# Fitting a nanobody to a NUDIX hydrolase

The target is a NUDIX hydrolase, or possibly one domain of it, from an unclassified Cognatishimia: MSVGPTPGAIAMLLHAGQFLLVKRGKDPGRGLWGFPGGHVEPGETATQAALRELTEETGVHAKALGVLTELTVKLHDSDGRVTHNYRIKAIACVYQSGTPVAADDAAAAEWVRSEDLLHGTRPLHPDVIAVARLRLEQDWG

The starting binder is a nanobody: EVQLVESGGGVVQPGGSLRLSCVASRISIKDSAMAWYRQTPGNQRDWLATIGVLGSTNYADSVKGRFTVSRDNAKNTVYLQMNSLRPEDTALYYCRDAYGTYWGQGTLVTVSS

In silico complex, binder last:
Amino acid sequence: MSVGPTPGAIAMLLHAGQFLLVKRGKDPGRGLWGFPGGHVEPGETATQAALRELTEETGVHAKALGVLTELTVKLHDSDGRVTHNYRIKAIACVYQSGTPVAADDAAAAEWVRSEDLLHGTRPLHPDVIAVARLRLEQDWG
Amino acid sequence: EVQLVESGGGVVQPGGSLRLSCVASRISIKDSAMAWYRQTPGNQRDWLATIGVLGSTNYADSVKGRFTVSRDNAKNTVYLQMNSLRPEDTALYYCRDAYGTYWGQGTLVTVSS
């Protein structure tokens, strides 16, 4: 079965030198850390989805600054059929309020220093480091 | 059916180097995150390194600084460059889609004096 692109969004929240990360609580990717995010729902923009997922997963509120980048991720079964085809927009965000408390599908939520994210051994979703570097290289205010 | 063919293993002395290859067939890896694992007898497979769609990499603490993962999408191939090898690196090495559940046959690396 061919799977067309599913739109997704992640919230790239950098505050006081720290990224807000969540630990995925279910498969695929259980136990991996990454940015809050999920599917873009019908009638919703990627920006709206990123902010909604951020709050649902962590209780933190933010404003969006813009789309930082977009990436495509495909997963295959053992027969070579595409089972998941995601088109994910990474949304740069600025902190508004709240203290992270993991909720919804997140097993944990933490502020992680950018140095520890880039150079540590925390188990990460693929390309979290690449997207974090892009966020740090640009002045979003 | 997807096939992942690992190669490049062999016998090497401590301090030596090897470059492993993983060639995928029936899928294009350009939009897939790929990972390397290794396994010693009687143990679960241990994650070693991941390379993402955007080319970023991350490593398990046990191999960071010694191993380098890379990819060549035109050849549908992922590589693991292993330097400063130690006897404890002796294992069967596997590549896989980072989120996948299927395994190839692996390639054996033996580090001994």
């Amino acid at each position: 079965m061919s799977v067309g692109p599913t739109p997704g969004a992640i919230a790239m929240l950098l505050h006081a030198g720290q990224f807000l990360l969540v630990k995925r609580g279910k498969d695929p990717g259980r136990g991996l850390w990454g940015f809050p995010g999920g599917h873009v729902e019908p009638g919703e923009t990627a920006t709206q989805a990123a902010l909604r997922e951020l709050t649902e997963e962590t209780g933190v509120h933010a404003k969006a600054l813009g789309v930082l980048t977009e990436l495509t991720v495909k997963l295959h079964d053992s027969d070579g059929r595409v089972t998941h085809n995601y088109r994910i927009k990474a949304i740069a965000c600025v902190y508004q309020s709240g203290t992270p408390v993991a909720a919804d599908d997140a097993a944990a939520a933490e502020w992680v220093r950018s140095e520890d994210l880039l150079h540590g051994t925390r188990p990460l979703h693929p390309d979290v480091i690449a997207v974090a570097r892009l966020r740090l290289e640009q002045d979003w205010g | 059916e997807v096939q992942l063919v690992e190669s490049g293993g062999g016998v090497v002395q401590p301090g030596g180097s090897l470059r492993l290859s993983c060639v995928a067939s029936r899928i294009s890896i350009k939009d897939s995150a790929m990972a390397w694992y290794r396994q010693t007898p009687g143990n679960q497979r241990d994650w070693l390194a991941t390379i993402g769609v955007l080319g970023s990499t991350n490593y398990a603490d046990s191999v960071k600084g010694r191993f380098t993962v890379s990819r060549d999408n035109a050849k549908n191939t992922v590589y693991l460059q292993m330097n400063s090898l130690r006897p404890e690196d002796t294992a069967l090495y596997y590549c896989r889609d980072a989120y996948g559940t299927y395994w190839g046959q692996g390639t054996l690396v033996t580090v001994s004096s």

The site has two main parts. One is a target strand running from Leu71 to His76, with the loop that follows it. The other is a loop carrying Pro126 and Asp127, which leads into a helix at Ile129 and Ala130. The nanobody's CDR1 lies along the strand, CDR2 gathers around Asp127, and CDR3 reaches between the two parts. Numbering is sequential along each chain, not by an antibody scheme.

All structures and binding effects here are computed, not measured. Each variant makes one substitution in the best binder so far, the incumbent, and is compared with it.

## The edges of CDR1 and CDR2

Predicted affinity after R26K is about the same, so Arg26 stays. Both arginine and lysine only graze the target's Gly80 from this CDR1 position. Trading one long, positive side chain for another leaves the interface much as it was.

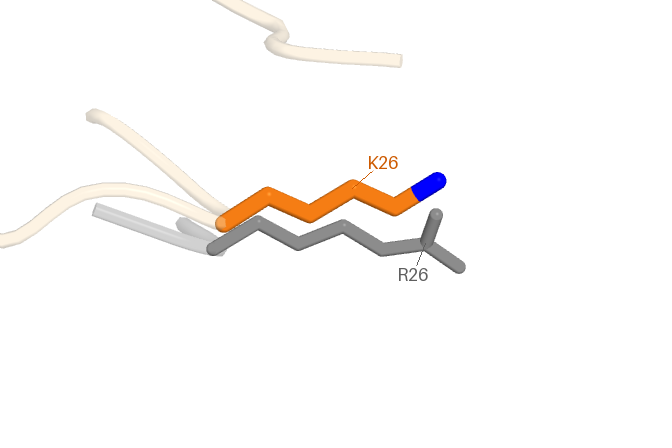
R26K, with no target residue close enough to draw; close-ups show the old side chain in gray, the new in orange and target residues in blue. Each close-up shows one of several predicted models, with close polar atoms joined by dashes; the text counts only contacts that most of the models share.

G55L has no appreciable effect on predicted binding, and Gly55 is retained. Like glycine, leucine only brushes the target's Asp127. This spot in CDR2 seems to have room for a side chain but little to offer a hydrophobic one.

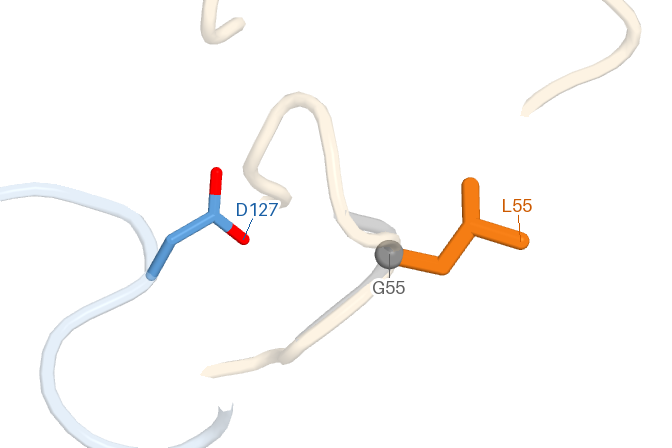
G55L beside the target's Asp127.

## CDR1 and the target's strand

The takeaway for D31G is that predicted binding deteriorates. The binder's Asp31 rests against the target's Lys74, forming a salt bridge and a backbone-to-backbone hydrogen bond. With glycine, no reliable binding pose emerges. Losing the charge may matter, but so may the freedom glycine gives the CDR1 backbone. Aspartate stays.

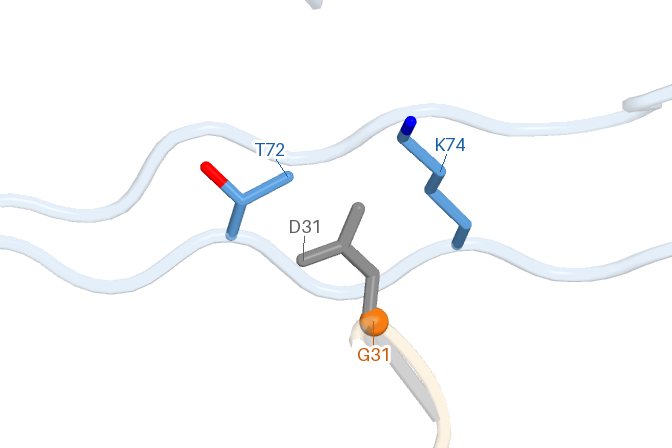
D31G with the target's Thr72 and Lys74.

The I27P variant is predicted to engage the target less strongly than the incumbent does. Ile27 in CDR1 lies against the target's His76 and Gly80, whereas the proline variant has no dependable placement. Proline shortens the hydrophobic reach and restricts the backbone, and either could disturb the loop. Isoleucine is kept.

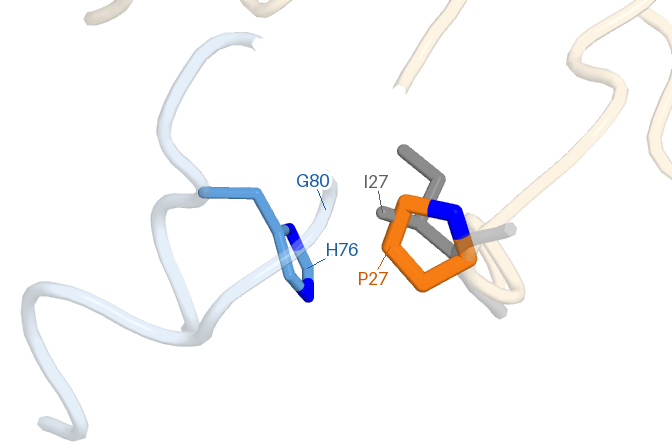
I27P with the target's His76 and Gly80.

Predicted affinity after A33N improves, making this the new incumbent. Asparagine sits against the target's Pro126, as alanine did. Elsewhere, the binder's Val53 gains contact with the target's Val73, while the binder's Tyr102 leaves the target's Asp77. No new hydrogen bond to the target appears, so the slightly larger side chain may help by adjusting how the loops sit.

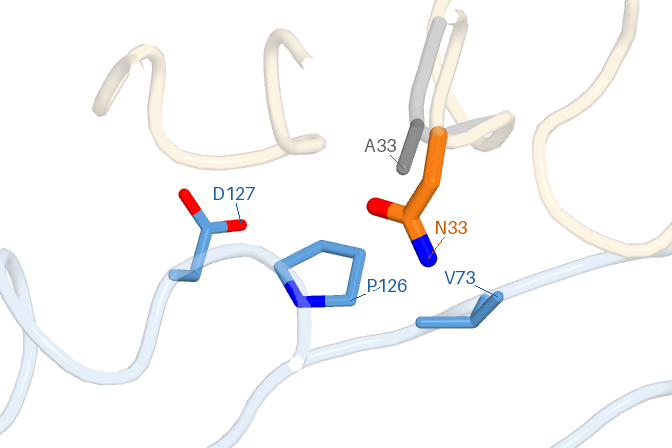
A33N with the target's Val73, Pro126 and Asp127.

## CDR2 around Asp127

S56N sharply weakens predicted binding. The binder's Ser56 hydrogen-bonds with both the side chain and the backbone of the target's Asp127, and also touches Ala130. The asparagine variant finds no convincing pose. Its amide is polar too, but probably too long to reproduce the geometry of a small hydroxyl. Serine remains.

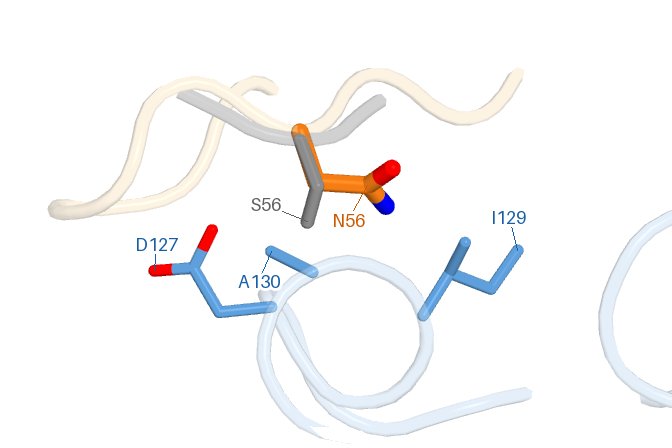
S56N with the target's Asp127, Ile129 and Ala130.

For V53T, the takeaway is a large loss of predicted binding, so valine stays. The binder's Val53 nestles against the target's Leu71 and Val73 while its backbone bonds to Asp127. Threonine keeps that bond and adds another to Asp127, but gives up the hydrophobic contacts. Hydrogen bonds from the binder's Ser32 to the target's Lys74, and from the binder's Gly55 to Asp127, also disappear. In this setting, a hydroxyl seems a poor exchange for a methyl group facing a greasy patch.

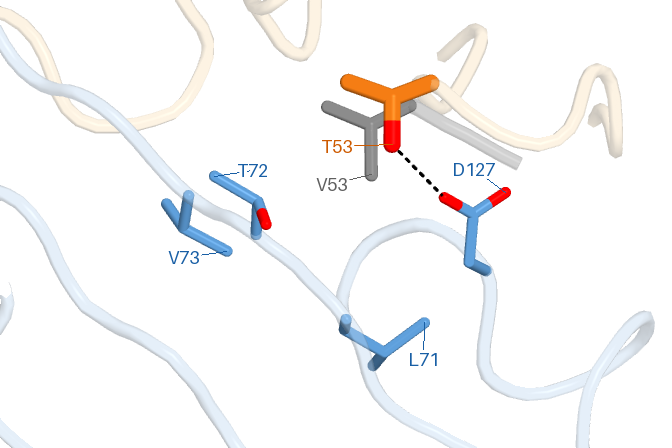
V53T with the target's Leu71, Thr72, Val73 and Asp127.

## CDR1 and CDR2 along the strand and helix

The S32Y variant is predicted to bind more strongly than the incumbent, and replaces it. Serine at this CDR1 position hydrogen-bonds to the backbone of the target's Lys74. Tyrosine instead spreads across Lys74, Leu75 and His76.

The change reaches beyond CDR1. The binder's Val2 meets the target's His76, its Trp47 meets Pro123, and its Asn58 bonds to the backbone of Leu124. Meanwhile, the binder's Asp31 loses its salt bridge and backbone bond to Lys74, and its Val53 parts from Val73. Broad aromatic coverage and the accompanying contacts apparently outweigh those losses.

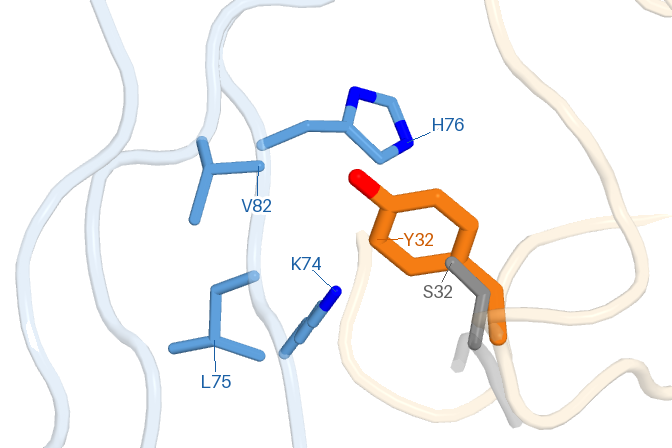
S32Y with the target's Lys74, Leu75, His76 and Val82.

Predicted affinity after Y32H falls steeply, and tyrosine is retained. The incumbent's ring covers the target's Lys74 through His76, but with histidine the binder cannot be placed reliably. A smaller, more polar ring may be unable to cover that stretch, which suggests that aromatic character alone is not enough.

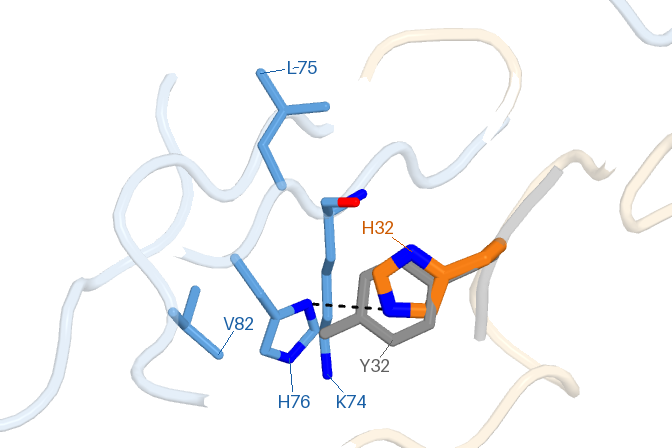
Y32H with the target's Lys74, Leu75, His76 and Val82.

L54K greatly weakens predicted binding. Leu54 in CDR2 fits against the target's Leu71, Asp127 and Ala130, with its backbone bonded to Asp127. Lysine yields no trustworthy pose. Although a positive charge might look attractive near an aspartate, the side chain would probably land on the nonpolar surface of Leu71 and Ala130. Leucine stays.

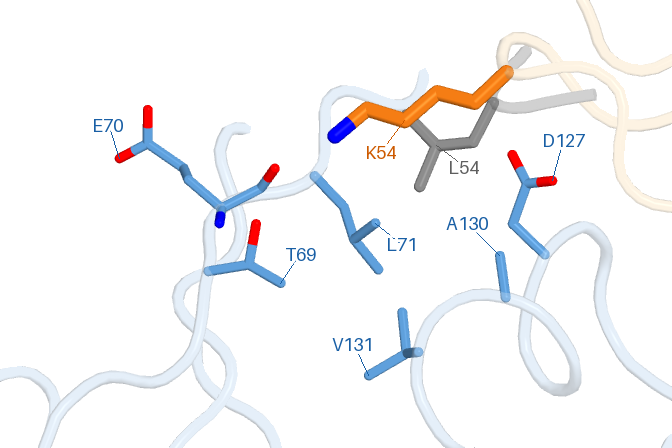
L54K laid onto the earlier design's pose, with nearby target residues including Leu71, Asp127 and Ala130.

With D31W, the takeaway is that predicted binding deteriorates badly. By now the binder's Asp31 only skims the target's Lys74, yet tryptophan leaves the complex without a credible pose. The contacts do not explain this. Since glycine also fared poorly, aspartate may be supporting the shape of CDR1, and it is kept.

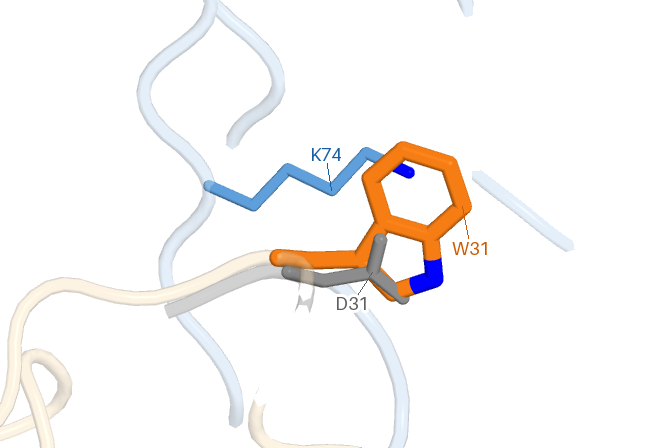
D31W laid onto the earlier design's pose, beside the target's Lys74.

The Y32M variant is expected to hold the target less strongly than the incumbent does. Of the strand residues that tyrosine covers, methionine reaches only His76. The binder's Asp31 recovers its salt bridge to Lys74, but its Val2 and Tyr102 lose the target's His76, and its Asn58 loses the bond to Leu124. A flexible hydrophobic chain seems unable to stand in for the broad ring, even with the salt bridge restored. Tyr32 stays.

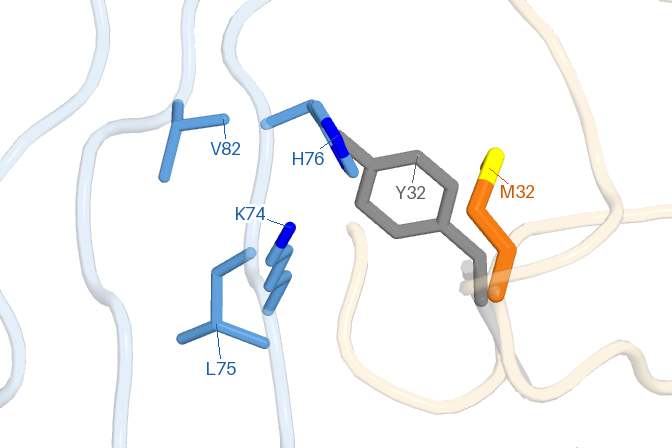
Y32M with the target's Lys74, Leu75, His76 and Val82.

## The loops surrounding Pro126 and Asp127

Predicted affinity after A98P rises, and the variant becomes the incumbent. Ala98 in CDR3 has only glancing contact with the target's Pro126, while proline settles against it. The binder's Tyr102 loses contact with the target's His76. The added ring probably supplies a better nonpolar fit, and it may also stiffen CDR3 in a useful shape.

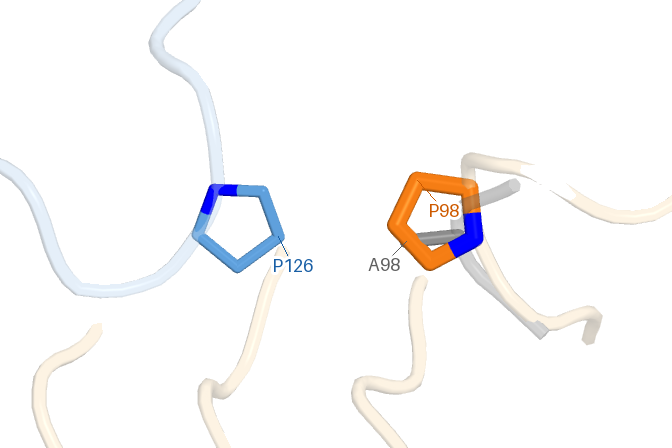
A98P beside the target's Pro126.

V53T, made in this newer incumbent, has essentially no effect on predicted binding, and valine stays. Both residues simply bond through their backbone to the target's Asp127. Valine no longer lies against the target's Leu71 and Val73, so threonine has no hydrophobic contact to forfeit. That likely explains why a substitution that was costly earlier is now tolerated.

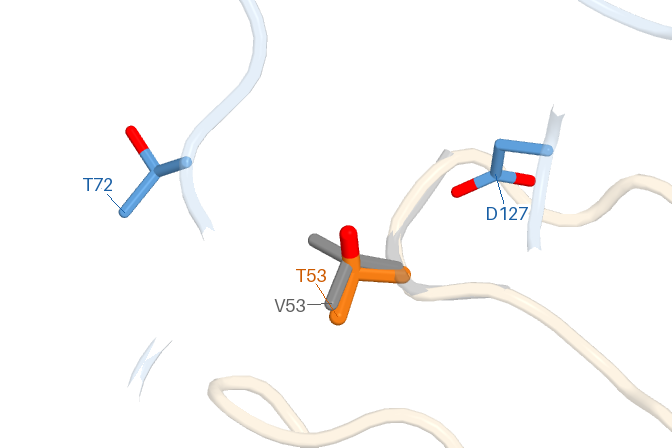
V53T with the target's Thr72 and Asp127.

The takeaway for T101L is a steep decline in predicted binding. Thr101 in CDR3 has no consistent contact with the target, yet the leucine variant has no reliable pose. The interface offers no direct explanation, though threonine may help hold the loop in shape. It is retained.

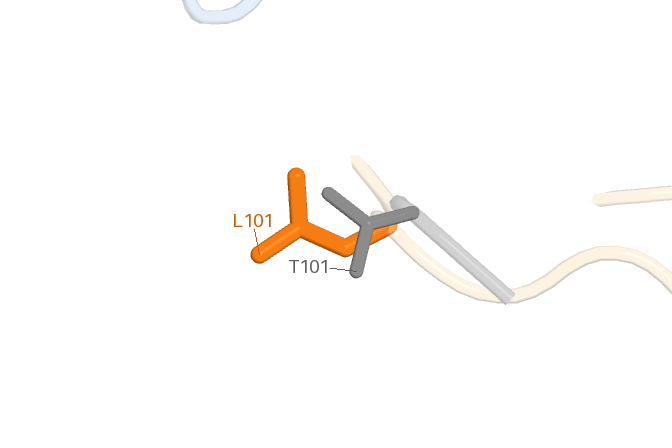
T101L, with no target residue close enough to draw.

The S56T variant is predicted to bind less strongly than the incumbent, so serine stays. Threonine preserves this CDR2 position's hydrogen bonds to the target's Asp127. However, it leans on Asp127 and Ile129 where serine touched Ala130, and the binder's Leu54 loses Ala130 too. The extra methyl group seems to nudge CDR2 out of place. Together with the asparagine result, this points to a tight size limit.

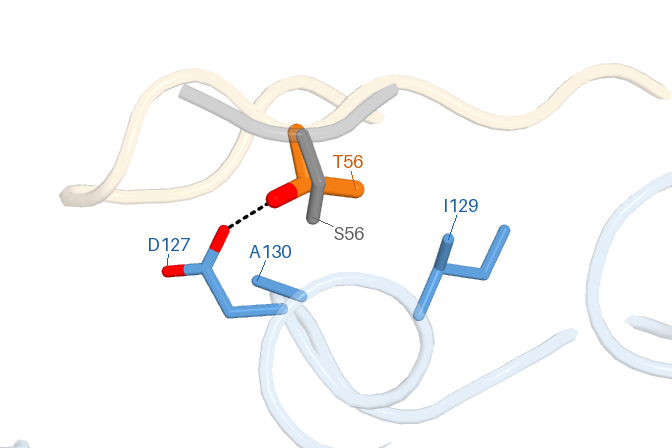
S56T with the target's Asp127, Ile129 and Ala130.

Predicted affinity after N33W drops sharply. Asn33 in CDR1 sits against the target's Pro126, and tryptophan produces no convincing complex. Growing from alanine to asparagine was favorable, but an indole is probably more than the space can hold. Asparagine remains.

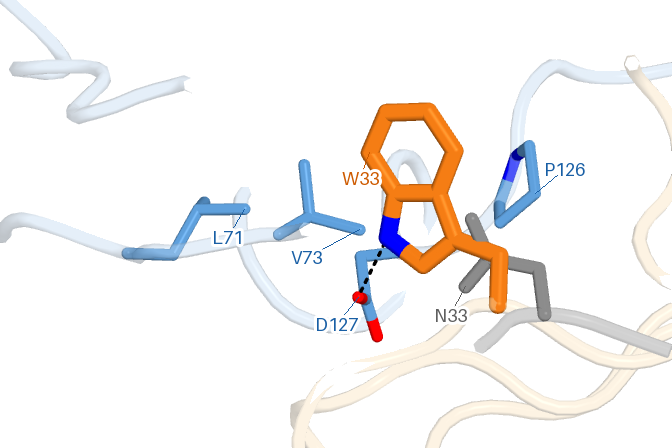
N33W with the target's Leu71, Val73, Pro126 and Asp127.

G52H severely weakens predicted binding. Gly52 in CDR2 lies just within reach of the target's Pro126 and Asp127, and with histidine no dependable pose is found. Glycine's value may lie in taking up no room, which lets the neighboring backbone approach Asp127. It stays.

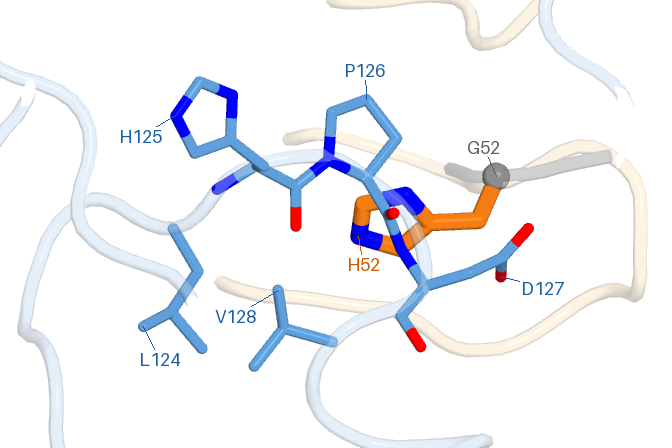
G52H laid onto the earlier design's pose, with the target's Leu124 through Val128.

## The whole interface

The best design carries S32Y, A33N and A98P: EVQLVESGGGVVQPGGSLRLSCVASRISIKDYNMAWYRQTPGNQRDWLATIGVLGSTNYADSVKGRFTVSRDNAKNTVYLQMNSLRPEDTALYYCRDPYGTYWGQGTLVTVSS

It is predicted to bind far better than the starting nanobody, and its interface is modelled with confidence.

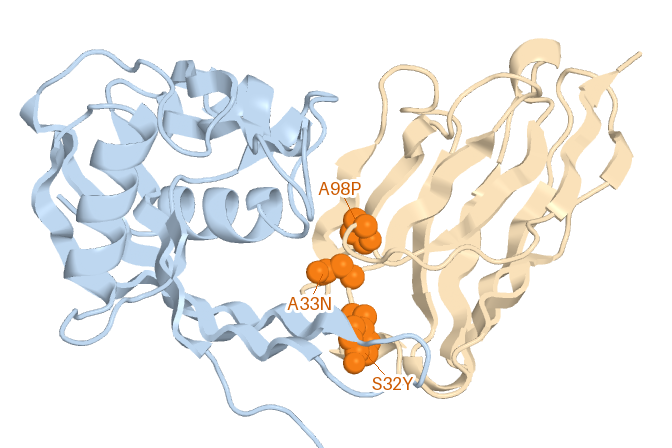
The final complex, with the target in pale blue, the binder in pale orange and the side chains that differ from the start as orange spheres.

Along the target's Lys74 to His76, the predictions favor a broad aromatic side chain, with tyrosine the best of those tried at binder position 32. The binder's Ile27 and Val2 add hydrophobic contact at His76. Around the target's Pro126, they favor compact residues, namely Asn33 and Pro98 alongside the binder's Thr50. The binder's Tyr99, never varied, spans the site, touching the target's Pro28, Gly29, Val73, Leu75 and Pro126 and hydrogen-bonding to His125.

At the target's Asp127, the favored arrangement is a close approach by the CDR2 backbone at positions 53, 54 and 56. That goes with glycine at 52, a hydrophobic leucine at 54 and a small hydroxyl at 56. The binder's Trp47, Asn58, Asp61 and Lys64 extend the interface along the target's His119 to Leu124, though none was varied.

The predictions argue against extra bulk at binder positions 52 and 56, tryptophan at 33, lysine at 54 and proline at 27. They also favor keeping Asp31 and Thr101 despite their slight or absent contact with the target. Positions 26 and 55 tolerate the substitutions tried without gaining from them, and position 53 accepts threonine only where valine has no hydrophobic contact to lose.